# Antibody Fv design against a Bacillota FlbD family protein

The binder covers a surface of the putative flagellar FlbD family protein from Bacillota where an acidic strand lies beside a helix. The strand offers backbone groups for hydrogen bonding, while the helix presents a mix of hydrophobic and charged side chains.

Target sequence: MIKLTKFNSQTNKKGEFVLNAEIIETIEETPDTVITLTNGKKFIVEEAMDEIVRRVMKYRRALHQF

Starting Fv: VH: QVQLVQSGAEVKKPGSSVKVSCKASGGTINSLSISWVRQAPGQGLEWMGWIYAMLGQKNYAQKFQGRVIITADESSNTAYMELNSLKSEDTAVYYCAKVRIIFYMINLLVHLQYFDIWGQGTMVTVSS VL: DIVLTQTPLSLPVSLGDQASISCRSSQSLDSSDGSRTLHWYLQKPGQSPKLLIYKTSNRASGVPDRFSGSGSGTDFTLKISRVEAEDLGVYFCSQSYGSYSVTFGAGTKLELK

All structures, contacts and effects on binding described here are computational predictions, and only experiments could confirm them. Numbering is sequential along each chain. Binder residues are marked VH or VL, and unmarked residues belong to the target.

In the starting design, CDR-H3 runs along the strand, E25 to E29, with VH F103 and VH M105 pairing backbone to backbone with I27 and E25. VH R100 forms a salt bridge with E29, and VL K55 forms one with E28. On the helix, VH S31 hydrogen bonds to D50 and R54, VH I101 rests against M49, and VH M54 and VH L55 cover D50, V53 and M57.

Each design below is built from the best design so far and compared with it. Mutations carry forward only when a design ranks higher.

## Designs

1. VH F103Y/Y104N/M105T, in CDR-H3, ranks far higher than the start. The long methionine at VH 105 reached from A21 to R60. Threonine keeps its backbone bonds to E25 and R60, sits against I27 and V56, and adds hydroxyl bonds to the backbone of I24 and E25. VH Y103 still pairs with I27 but loses side-chain contact with I27 and V53, while VH N104 stays on T26. Nearby, VH I106 gains E25 and VH Y114 gains T30. Extra bonding along the strand plausibly helps, though no mutation is isolated. All three carry forward.

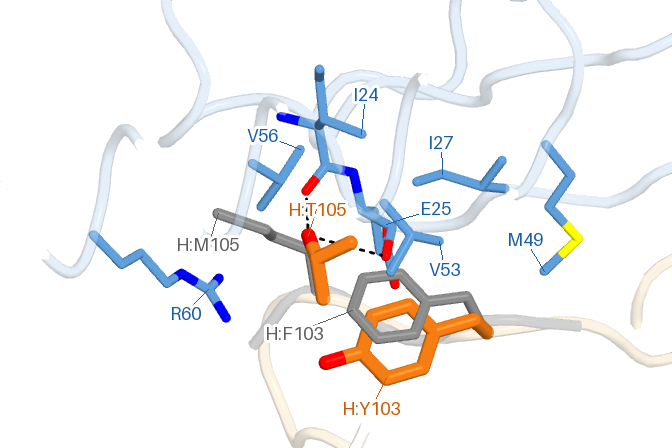
VH M105T and VH F103Y near I24, E25, I27 and V53, with old side chains in gray, new ones in orange and target residues in blue. Each close-up shows one of several predicted models, with close polar atoms joined by dashes; the text follows the consensus of the predictions, so the two can differ.

2. VH I102Y/Y114D with VL Y54I ranks far lower. In CDR-H3, tyrosine at VH 102 covers T26 and E28 as isoleucine did, but aspartate at VH 114 gives up T30. The VL framework mutation removes a marginal contact with P31. VH R100 loses its bonds to E29, which VH K98 and VH I101 engage instead. An added negative charge near an acidic strand may be part of the cost.

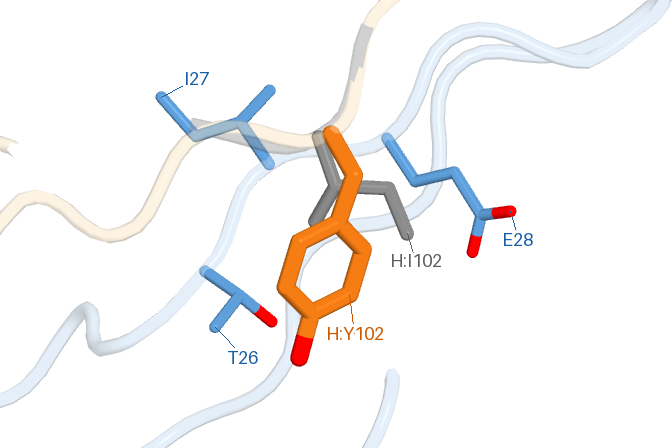
VH I102Y beside T26, I27 and E28.

3. VH S31T/I106F/Y114L is far inferior by the score. The variant cannot be placed reliably on the target, so its contacts are unknown. It alters the CDR-H1 serine bonded to D50 and R54, the CDR-H3 isoleucine lying against E25 and T38, and the tyrosine on T30. Any of these could be responsible.

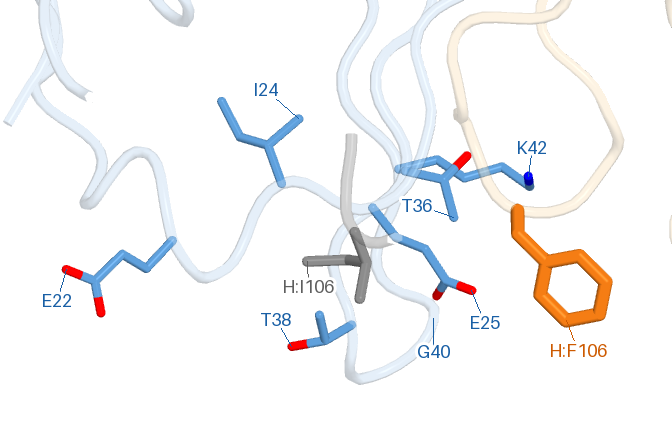
VH I106F, overlaid on the earlier design's pose, near E25 and T38.

4. With VH N30R/T105A/V110I/Y114F, the design ranks lower. Alanine at VH 105 keeps the backbone bonds and touches I24, but it has no hydroxyl to offer the strand and no longer reaches I27 or V56. VH F114 loses T30. VH 30 in CDR-H1 and VH 110 in CDR-H3 make no lasting contact before or after, so the losses at VH 105 and VH 114 are the likelier explanation.

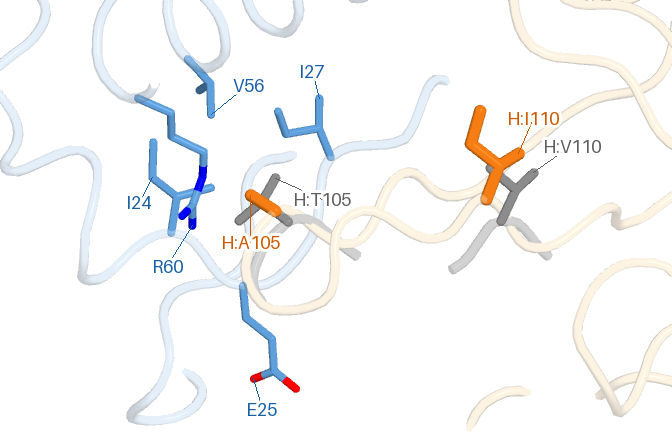
VH T105A and VH V110I, shown with I24, E25, I27 and V56.

5. VH R100K/I106V with VL Y54M ranks far lower. Lysine preserves the salt bridge with E29 but not arginine's hydrogen bond to that residue's backbone. Valine, one carbon shorter than isoleucine, holds E25 and loses T38. VL M54 makes fuller contact with P31, yet VH Y114 loses its contact with T30 and VL K55 its hydrogen bond there. Keeping the charge at VH 100 is evidently not enough to preserve the ranking.

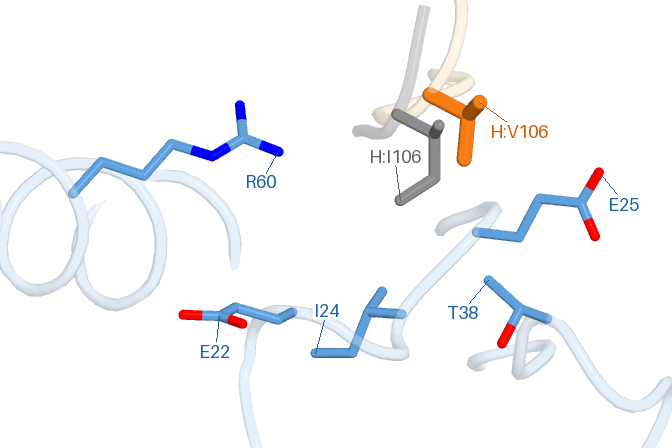
VH I106V near E25 and T38.

6. VH R100F/N104Y/I106Y, which puts three aromatic rings into CDR-H3, is far inferior by the score. The prediction yields no dependable binding arrangement. Phenylalanine cannot make arginine's side-chain bonds to E29, and the tyrosines replace smaller residues at T26 and at E25 and T38. Crowding is possible, although the starting design accommodates tyrosine at VH 104.

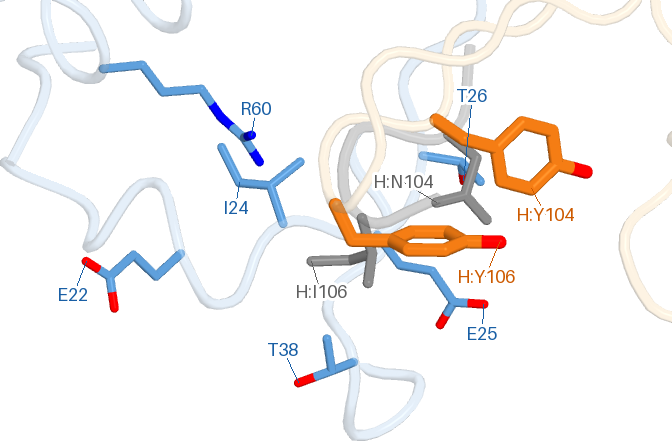
VH I106Y and VH N104Y, shown with E25, T26 and T38.

7. The design with VH R100Q/I106R and VL D30S ranks far lower. Glutamine retains the hydrogen bond to the E29 backbone without the salt bridge. Arginine at VH 106 lies against E25 and T38, as isoleucine did, but forms no salt bridge, so this site may prefer a compact hydrophobic group. VL 30 in CDR-L1 stays clear of the target, while VL K55 loses its hold on T30.

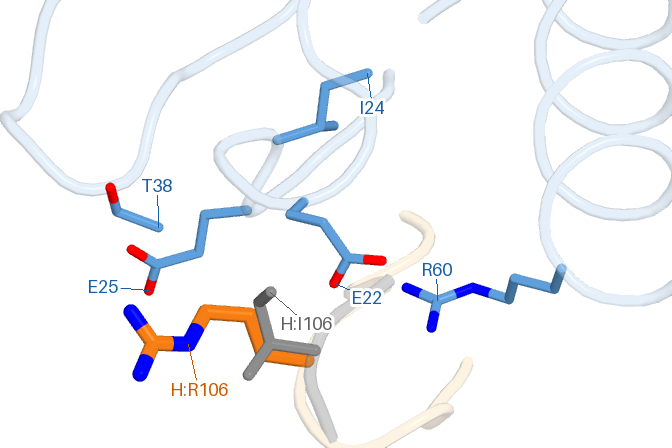
VH I106R near E22, E25 and T38.

8. VH L55F/Y103I/N104Y with VL K55T is far inferior by the score. Its position on the target is too uncertain to read contacts from. The mutations enlarge the CDR-H2 leucine on V53, change two residues running along the strand, and remove the CDR-L2 lysine that engaged E28 and T30. Threonine cannot supply that salt bridge, but the individual effects cannot be separated.

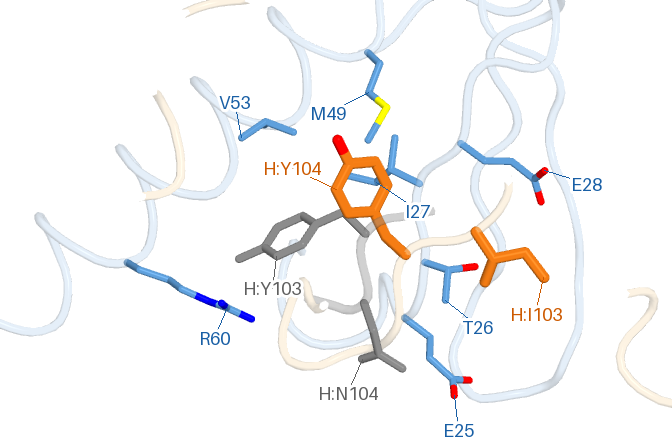
VH N104Y and VH Y103I, overlaid on the earlier design's pose, beside T26, I27 and V53.

9. VH R100S/I101T/T105S/Y114F ranks far lower. VH S100 bonds to the E29 backbone but lacks the salt bridge, and VH T101 only grazes M49, where isoleucine sat firmly. VH S105 keeps a hydroxyl bond to I24 but loses the one to E25, along with contact with I27 and V56, which suggests that threonine's methyl group matters. VH F114 stays on T30. VH Q113 gains a hydrogen bond to E28, while VL K55 loses its bond to T30.

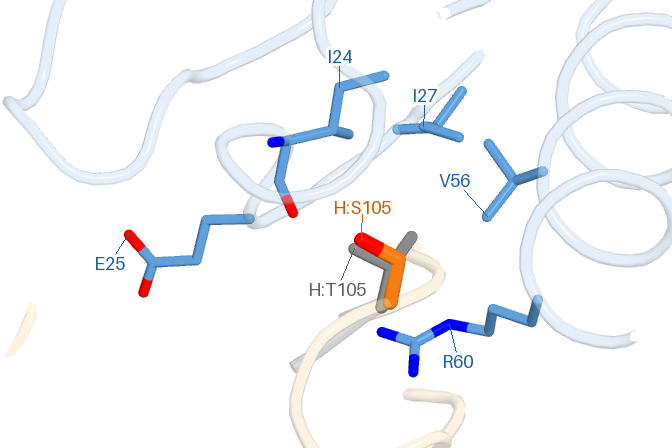
VH T105S, shown with I24, E25, I27 and V56.

10. VH M54F/R100N with VL T56I/Y97A ranks higher. In CDR-H2, phenylalanine keeps methionine's contacts with D50 and V53 and extends to R54, so its flat ring may cover the helix better. Asparagine at VH 100 retains the bond to the E29 backbone, and the design improves without that salt bridge. The VL positions, in CDR-L2 and CDR-L3, make no steady contact before or after. Packing is lost between VH S31 and D50, VH T105 and V56, and VH Y114 and T30. All four mutations carry forward, with the credit undivided.

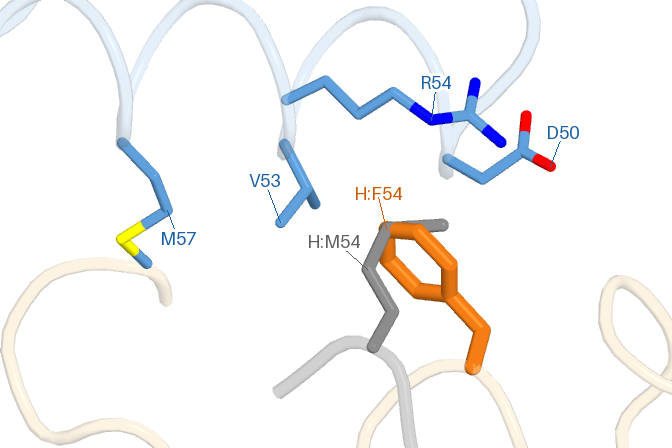
VH M54F beside D50, V53, R54 and M57.

11. VH I102L/N104E/L108I, all in CDR-H3, is far inferior by the score. No trustworthy pose emerges. Previously VH I102 lay across T26 and E28, VH N104 contacted E25 and T26, and VH L108 brushed M57 and R60. Glutamate at VH 104 would sit close to E25, making charge repulsion a reasonable but unproven explanation.

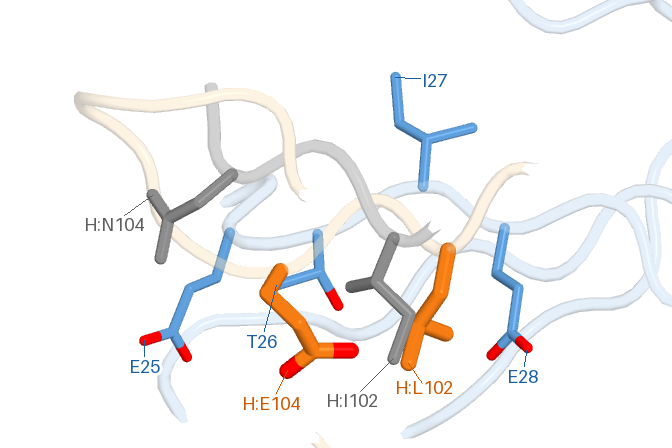
VH I102L and VH N104E, overlaid on the earlier design's pose, along E25 to E28.

12. Introducing VH F54V/N104A/L108I gives a design that ranks far lower. Valine keeps V53 and R54 but loses D50, which VH S31 now lies against. Alanine hardly reaches E25 and T26, where asparagine made steady contact, and VH I108 only skims R60. Shrinking side chains on both the helix and the strand probably leaves the interface less well filled.

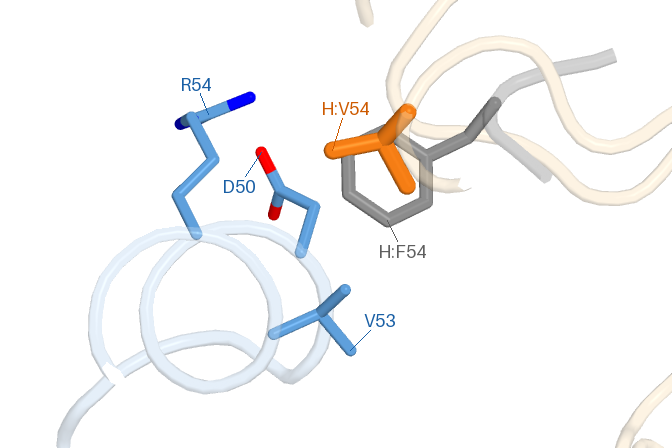
VH F54V beside D50, V53 and R54.

13. VH V99L/L109S with VL S35Y is superior by the score. The CDR-L1 serine had no lasting contact with the target, whereas the larger tyrosine reaches T26 and extends the light chain's coverage of the strand. Neither CDR-H3 position holds a contact before or after. The tyrosine is the visible candidate for the gain, although the other mutations could act through the shape of the loop. All three carry forward.

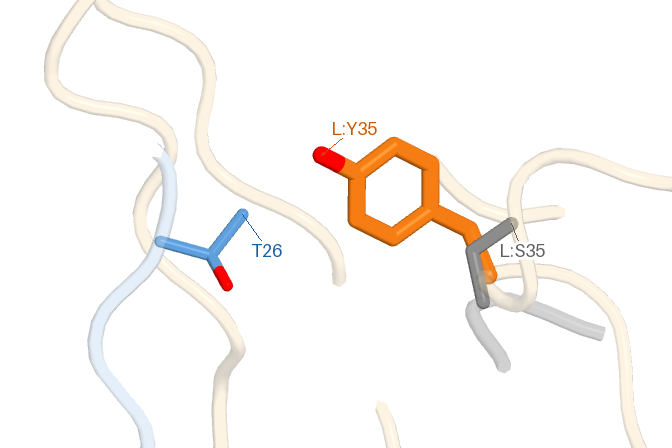
VL S35Y beside T26.

14. VH F54L/T105A/Y114F ranks lower. Leucine contacts the same helix residues as phenylalanine, and VH F114 settles against T30. VH A105 again touches I24 but loses the hydroxyl bond to its backbone and the contact with I27. VH S31 gains contacts with D50 and R54, while VH Y52 and VH Y103 lose M49 and VH N104 loses T26. As in design 4, the result is consistent with a preference for threonine at VH 105.

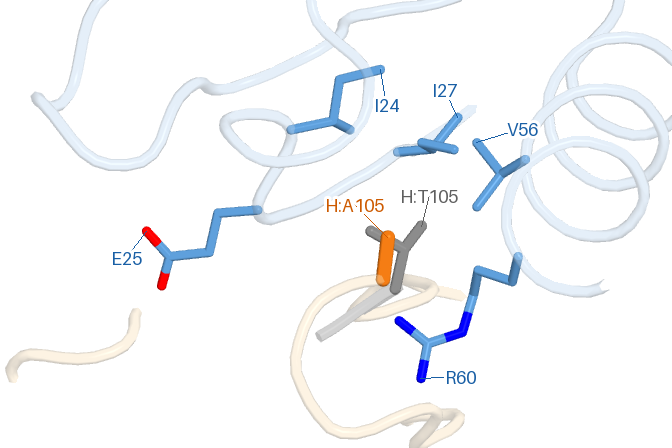
VH T105A, shown with I24, E25 and I27.

15. VH S31N/L55M/Y103K/N104Y ranks far lower. The model finds no reliable placement for it. VH Y103 had paired with I27 and lain against M49 and V53, a hydrophobic setting likely to suit lysine poorly. The serine bonded to D50, the leucine at the edge of V53 and the asparagine on T26 also change, so the cause remains open.

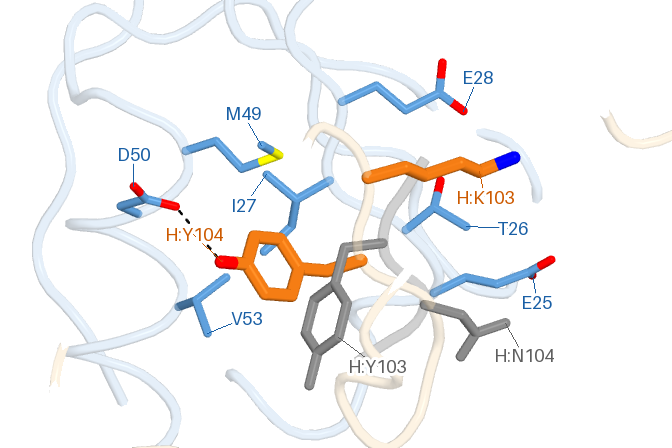
VH Y103K and VH N104Y, shown with T26, I27, M49 and V53.

16. VH I101V/Q113Y with VL K55L is far inferior by the score. In CDR-H3, valine still contacts M49, and VH 113 remains at the margin of E28. Leucine at VL 55 loses the salt bridge with E28 and makes no replacement contact. Although VH Y114 gains T30, the missing charge pair is the clearest change and the likeliest cause.

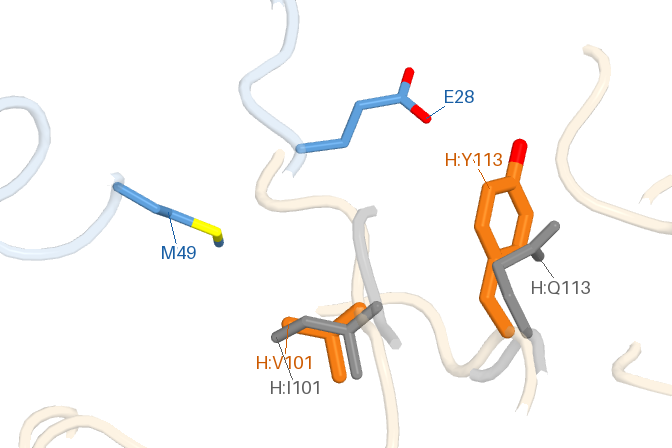
VH I101V and VH Q113Y, shown with E28 and M49.

## Overall result

Design 13 is the best overall. It ranks far higher than the start, and its interface is predicted with confidence. It carries VH M54F/V99L/R100N/F103Y/Y104N/M105T/L109S and VL S35Y/T56I/Y97A.

Final Fv: VH: QVQLVQSGAEVKKPGSSVKVSCKASGGTINSLSISWVRQAPGQGLEWMGWIYAFLGQKNYAQKFQGRVIITADESSNTAYMELNSLKSEDTAVYYCAKLNIIYNTINLSVHLQYFDIWGQGTMVTVSS VL: DIVLTQTPLSLPVSLGDQASISCRSSQSLDSSDGYRTLHWYLQKPGQSPKLLIYKISNRASGVPDRFSGSGSGTDFTLKISRVEAEDLGVYFCSQSAGSYSVTFGAGTKLELK

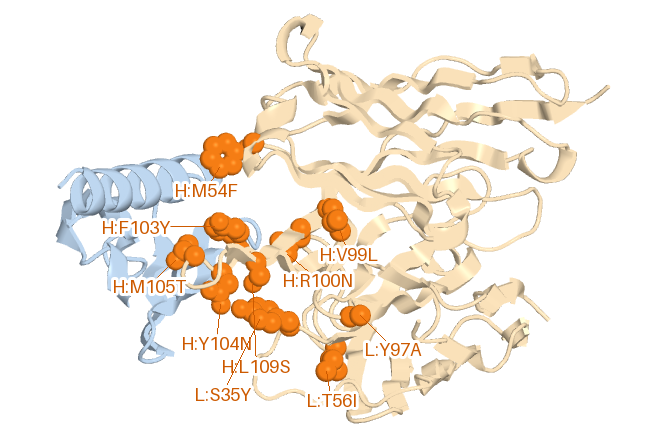
The final complex, with the target in pale blue, the binder in pale orange and side chains that differ from the start as orange spheres.

## What the target wants from a binder

The predictions favor a CDR-H3 that pairs with the target strand through the backbones of VH 103 and VH 105. Because mutations always come in groups, the side-chain preferences are inferences. Threonine suits VH 105, offering a hydroxyl to the I24 backbone and a methyl group near I27. Isoleucine suits VH 102, over T26 and E28, and VH 106, against E25 and T38. Asparagine fits at VH 104, beside T26, and at VH 100, where it bonds to the E29 backbone without needing a charge.

On the helix, the predictions favor hydrophobic cover from VH Y52, VH I101 and VH Y103 around M49, phenylalanine at VH 54 over D50, V53 and R54, and serine at VH 31 bonded to D50. From the light chain, they favor lysine at VL 55 opposite E28 and tyrosine at VL 35 against T26.

Changes to avoid, on these predictions, are removing VL K55, trimming VH T105, replacing VH I106, putting lysine at VH 103, and adding acidic side chains near the already acidic strand.